User: A loop asparagine on this target meets a tyrosine and tryptophans from a nanobody. The target is a 3D domain-containing protein from Candidatus Epulonipiscium sp., possibly just one domain of it.

Target: MVSSQITGEKLIQEAQNKIIERGTKSKNEIDGYTYAKALNVKATGYTPYDPGCNGITATGTQAKKGVIAVDPNVIPLGTKVYIPGYGKAVAEDVGGAIKGNKIDLCYTSKAEAYGWGVRNVTVYILND

Starting nanobody: EVQLVESGGGLVQAGGSLRLSCVASGITIEDDTLAWYRQPPGNERDWVATILTKGTKYADSVKGRFTVSRDNAKNTLYLQMNSLEPEDTATYYCWDFDVKIWGQGTLVTVSS

Predicted starting complex, target first:
């Protein structure tokens, strides 16, 4: 095994970020969605049944799959997004551990949330 | 050690006003997302309002009548309630989304 191959594989996500940045010369599209910008974040999973959770988001809606927790200073509440591997979502929740370029994906079961684990993903801010 | 303590509840006539306070200790609330909820007698806890570092959100039933605010120097969250209706009768709780704690609640009773 050669170090350049490991570097290349570990740079797959970074290369996608660079391609997105260079893609300002082309249409911003991913999986059939148009987007305004893209952010790289660390993503975890949670359920509305986790200890301490009240089941109601920071915008007063029910926490369910399709809701994400965000840092509102990075992704304003109400923002519609697309996250490959999770789907379309809306930023409606917050949490003390969710600051900066970090998000938490709402799932309806602990098995799904744990199955997600911790991943670096791209969040595509949707135009509409 | 971390506490939220609500106060300012009481009996008020319909059309009246009250200001609720939620004083935090053991934490600094300046950058936290905080909310007010209420629990009418015999019913589930309902969302009332959320305050963010920038901006506020309100339940439709209170929009235009209630105002949430905070005073960082006093480490206190407020709920100004105007034009109170009997349907606003509830125990009011503050909640901190960042540390996931509830206050003990303060009772508001609005009479006809």
């Amino acid at each position: 095994m050669v170090s350049s191959q490991i570097t290349g594989e570990k740079l797959i996500q970074e290369a996608q970020n660079k391609i997105i940045e260079r893609g300002t010369k082309s249409k911003n599209e991913i999986d059939g969605y148009t987007y305004a910008k893209a952010l790289n974040v660390k993503a975890t999973g949670y359920t509305p049944y986790d200890p301490g959770c009240n089941g109601i988001t920071a915008t007063g809606t029910q926490a369910k799959k399709g809701v994400i927790a965000v840092d509102p200073n990075v992704i304003p509440l109400g923002t519609k997004v697309y996250i490959p591997g999770y789907g379309k979502a809306v930023a409606e929740d917050v949490g003390g551990a969710i600051k900066g370029n970090k998000i938490d994906l709402c799932y309806t079961s602990k098995a799904e949330a744990y199955g997600w684990g911790v991943r670096n993903v791209t969040v595509y801010i949707l135009n509409d | 050690e971390v506490q939220l303590v609500e106060s300012g509840g009481g009996l008020v006539q319909a059309g009246g006003s009250l200001r609720l306070s939620c004083v935090a200790s053991g934490i600094t609330i300046e950058d936290d997302t905080l909310a007010w909820y209420r629990q009418p007698p015999g019913n589930e806890r309902d969302w009332v309002a959320t305050i963010l570092t920038k901006g506020t959100k309100y339940a439709d039933s209170v929009k235009g009548r209630f105002t949430v605010s905070r005073d960082n120097a006093k480490n206190t969250l407020y709920l100004q309630m105007n034009s109170l209706e009997p349907e606003d009768t509830a125990t009011y709780y503050c909640w901190d989304f960042d540390v996931k704690i509830w206050g003990q609640g303060t009772l508001v009773t609005v009479s006809s």

How do they fit together?

Reply: Numbering each chain sequentially, without an antibody scheme, that asparagine is target N54, met by binder Y37, W95 and W102. Binder W47, T50 and F97 lie along target T57 to G60, and binder D98 pairs with target K99. All structures and changes in binding here are predicted, not measured.

User: The first trial puts T53N in CDR2 and W95Q in CDR3. What happens?

Reply: The pair is predicted to bind much worse. Binder T53 only grazes target N73, while W95 rests against target N54. Losing that broad ring may matter, but the variant cannot be placed reliably and the substitutions come together.

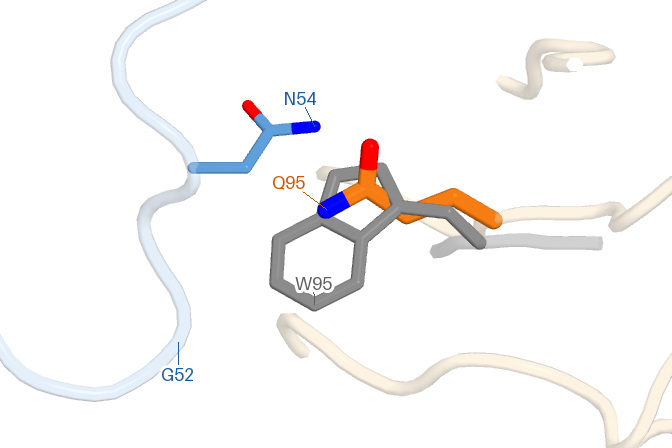
W95Q near target G52 and N54, with the old side chain gray, the new one orange and target residues blue. Only one of the repeated predictions is pictured each time, with dashes for its possible hydrogen bonds; a bond that most other predictions lack is treated as absent in the text.

User: What about W95Q with D98G, also in CDR3?

Reply: Predicted binding is worse. Besides losing the ring, the binder gives up the aspartate that touches target G96 and forms a salt bridge with target K99. Glycine cannot supply that charge, though the new pose is uncertain.

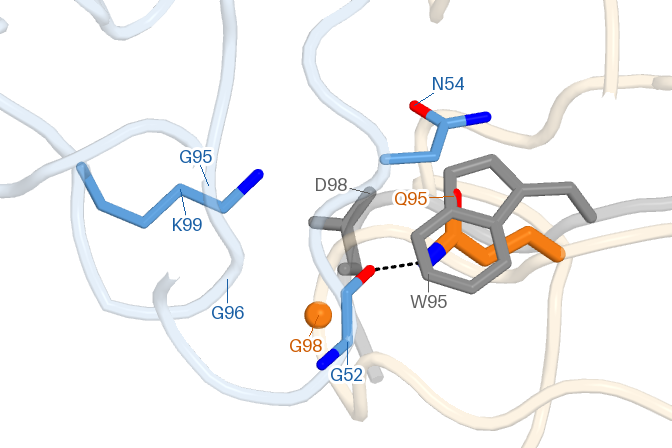
W95Q and D98G near target N54, G96 and K99.

User: And T53G with K57F, both in CDR2?

Reply: This is predicted to bind much worse, with no dependable pose. Binder T53 and K57 merely brush target N73 and L77, respectively, so the old contacts do not explain the drop.

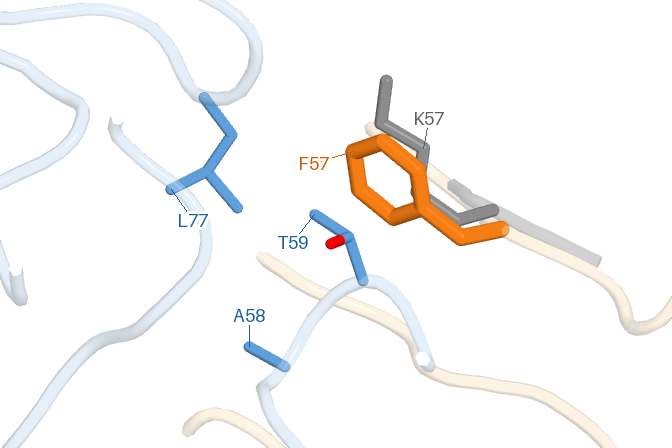
K57F near target A58, T59 and L77.

User: How does T33M in CDR1 fare with F97S in CDR3?

Reply: Predicted binding is about the same, but in a different pose. Originally, binder T33 touches target V94, and F97 covers target T57, A58 and V94. Now M33 meets target G78 and S97 hydrogen-bonds to the backbone of target L77, so this says little about their fit in the original pose. The start remains the working design.

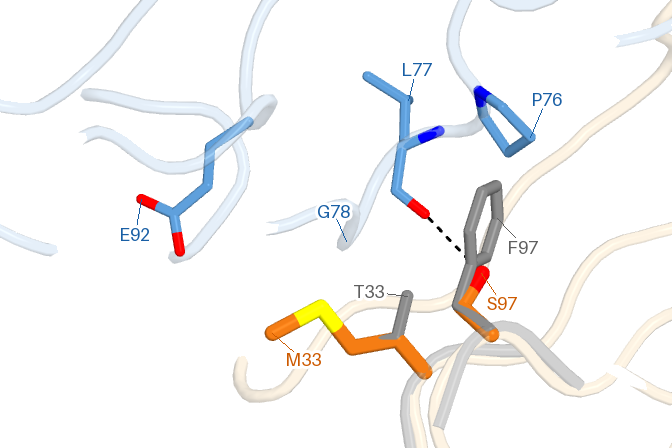
F97S and T33M near target L77 and G78, with the old binder laid onto the new pose.

User: What does K100I in CDR3 do?

Reply: It is predicted to bind worse. The lysine skims target P51, G52 and C53. A branched, nonpolar replacement may suit this edge poorly, but there is no reliable pose to confirm that.

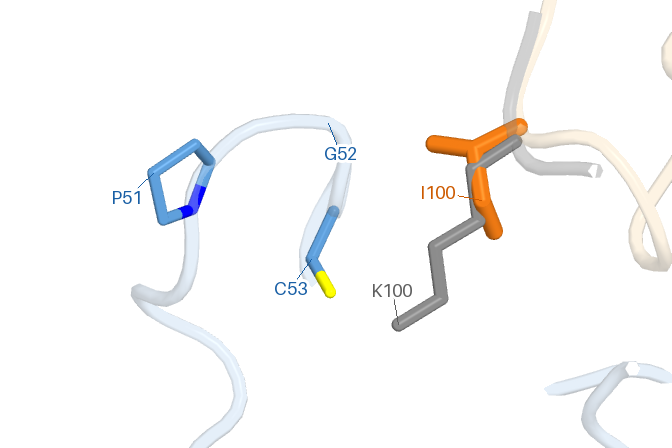
K100I near target P51, G52 and C53.

User: And T53Y alone?

Reply: The prediction is worse binding. A large ring replaces a threonine that hardly reaches target N73. The placement becomes uncertain, leaving the cause open.

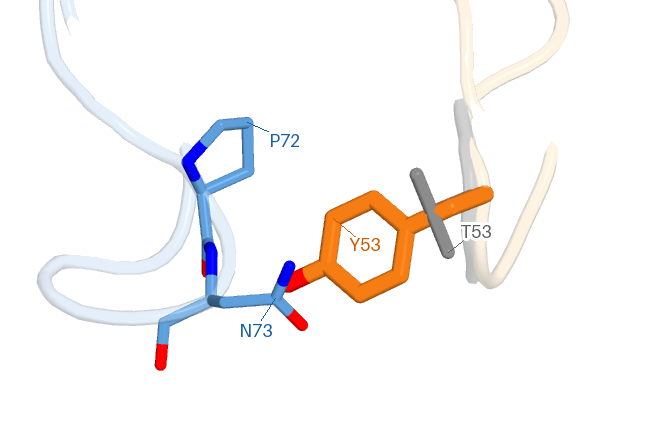
T53Y near target P72 and N73.

User: What about T33I?

Reply: It is predicted to bind better and becomes the working design. Isoleucine keeps the contact with target V94 and adds target P72, both nonpolar partners for a hydrocarbon side chain. Binder Y37 also gains a hydrogen bond to the backbone of target I56, so the benefit may extend beyond the substituted position.

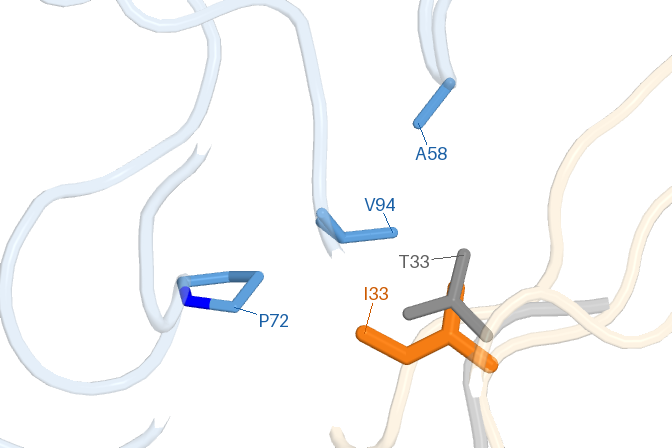
T33I near target A58, P72 and V94.

User: What does K57L do on top of that?

Reply: Predicted binding is better, and the substitution joins T33I in the working design. Where lysine only grazes target L77, leucine settles against target T59, plausibly because its nonpolar end suits the threonine's methyl group.

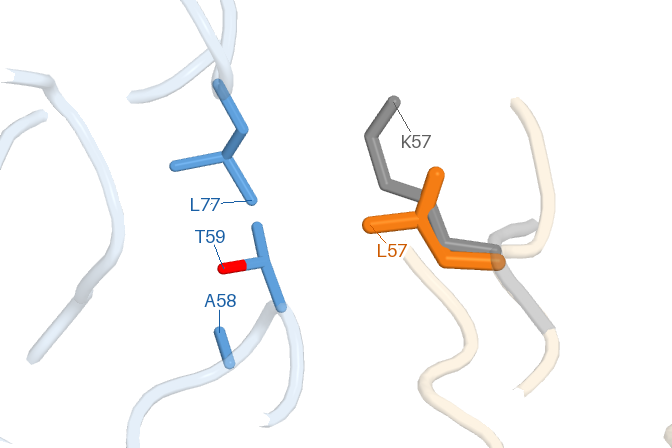
K57L near target A58, T59 and L77.

User: Suppose both become threonine, with I33T and L57T?

Reply: That is predicted to bind much worse. Binder T33 keeps target V94 but loses P72, and the shorter binder T57 only brushes target A58 and T59. Binder Y37 also loses its hydrogen bonds to the backbone of target I56 and T57, suggesting a wider loosening.

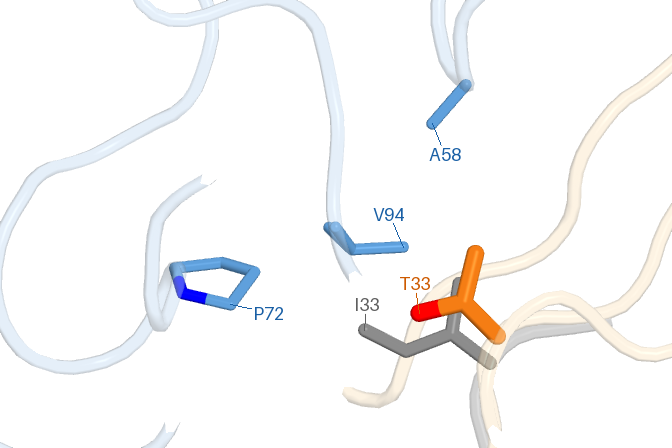
I33T near target A58, P72 and V94.

User: How about L52I with L57M in CDR2?

Reply: Much worse binding is predicted. The binder's leucines rest on target L77 and T59, respectively. Both replacements stay nonpolar, so shape may be the issue, but the pose is unreliable and neither can be blamed individually.

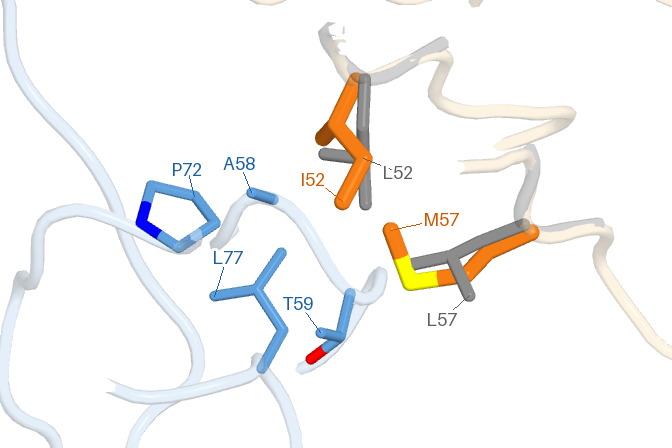
L57M and L52I near target T59, P72 and L77.

User: And L52F by itself?

Reply: It too is predicted to bind much worse. A rigid ring may not fit where leucine meets target L77, although no trustworthy pose shows a clash.

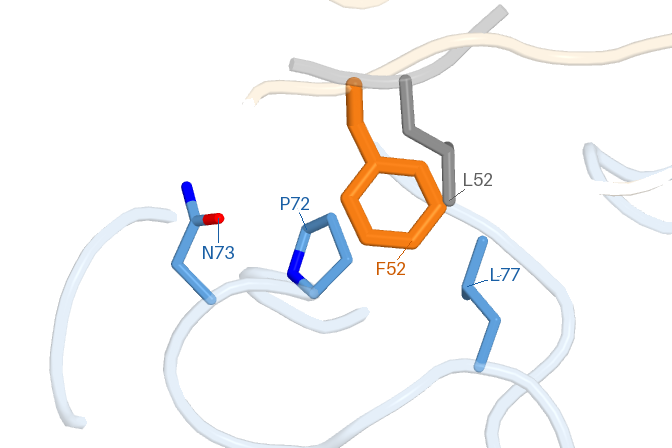
L52F near target P72, N73 and L77.

User: What comes of I33T with F97Y?

Reply: The variant is predicted to bind much worse and cannot be placed with confidence. It removes the isoleucine lying against target P72 and V94, and adds a hydroxyl to the ring covering target T57, A58 and V94. Burying that polar group could be costly, but undoing T33I may contribute too.

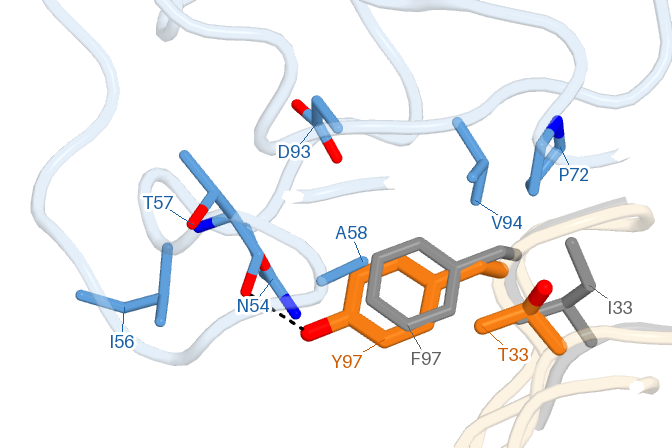
F97Y and I33T near target T57, A58, P72 and V94.

User: What about T28N in CDR1 with L57K?

Reply: Predicted binding is worse. Binder position 28 makes no lasting contact either way, while the restored lysine leaves target T59 and just skims target L77. Since this reverses an earlier gain, L57K is the likelier cause.

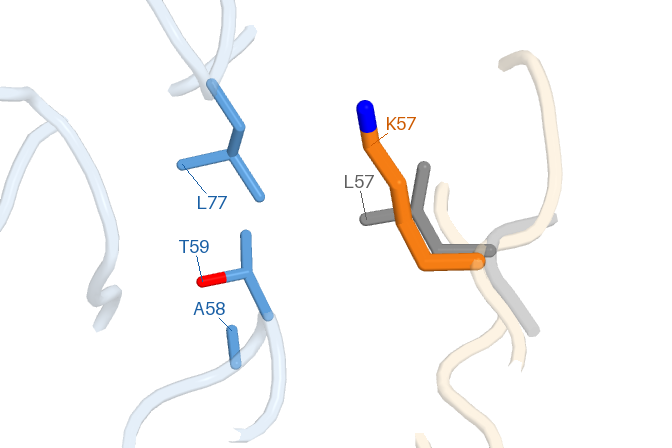
L57K near target A58, T59 and L77.

User: And L57V?

Reply: It is predicted to bind worse. Valine holds no consistent target contact, and binder W95 and K100 lose their contacts with target N54 and G52, respectively. Being nonpolar seems insufficient here without leucine's reach and shape.

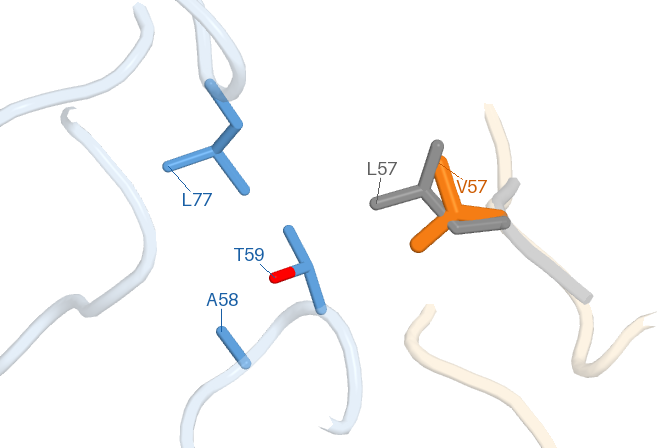
L57V near target A58, T59 and L77.

User: How do T53I and F97L fare together?

Reply: They are predicted to bind much worse, with an uncertain pose. Leucine offers less surface than phenylalanine for target T57, A58 and V94. However, every trial altering binder T53, beside target N73, has fared poorly, so either substitution could be responsible.

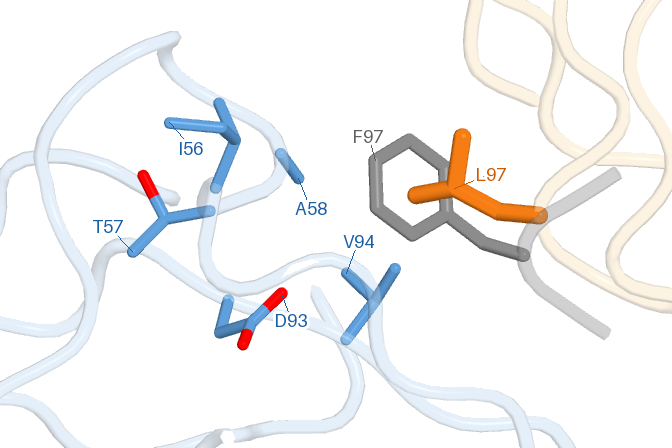
F97L near target T57, A58 and V94.

User: What about I33N with K100S?

Reply: The pair is predicted to bind better and is carried forward. Binder N33 keeps target V94 but gives up target P72, which binder L52 now touches. Binder S100 only grazes target G52, where the lysine sits more closely. These contacts do not clearly explain the gain, and neither substitution is tried alone.

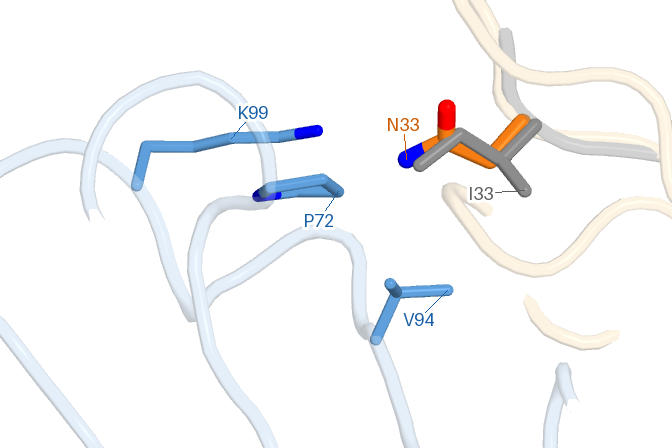
I33N near target P72, V94 and K99.

User: Which design is best overall?

Reply: The one carrying T33N, K57L and K100S, which is predicted to bind much better than the start, with a confidently modelled interface.

Final nanobody: EVQLVESGGGLVQAGGSLRLSCVASGITIEDDNLAWYRQPPGNERDWVATILTKGTLYADSVKGRFTVSRDNAKNTLYLQMNSLEPEDTATYYCWDFDVSIWGQGTLVTVSS

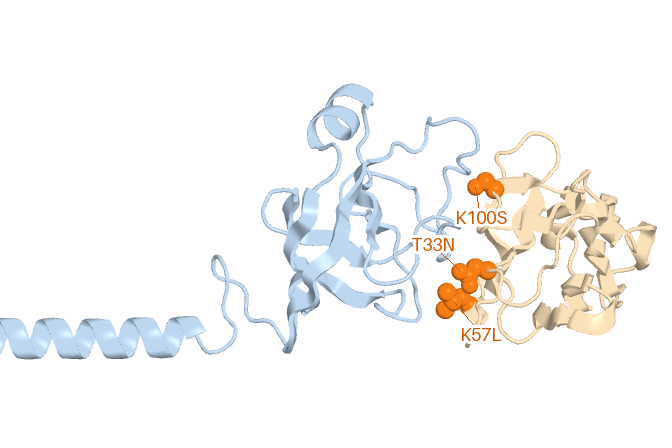
The final complex, with the target pale blue, the binder pale orange and side chains that differ from the start as orange spheres.

User: So what does this target want from a binder?

Reply: The predictions favor aromatic side chains along the target loop from N54 to G60. Binder Y37 hydrogen-bonds to target N54 and the backbone of target I56 and T57, with binder W95 and W102 also against that asparagine. Binder W47 covers target A58 to G60, and binder T50 hydrogen-bonds to the backbone of target A58. Of these, only W95 is varied, and never alone.

They also favor binder F97 over target T57, A58 and V94, an acidic residue at binder 98 facing target K99, and leucine at binder 52 against target P72 and L77. Leucine does best at binder 57, although its contact with target T59 is not evident in the final model. Binder 33, beside target V94, accepts isoleucine, or asparagine when paired with serine at binder 100.

The predictions argue against aromatic rings at binder 52 or 53, valine or lysine at binder 57, and isoleucine at binder 100. With less certainty, because the evidence comes from paired substitutions, they also discourage replacing binder W95, F97 or D98.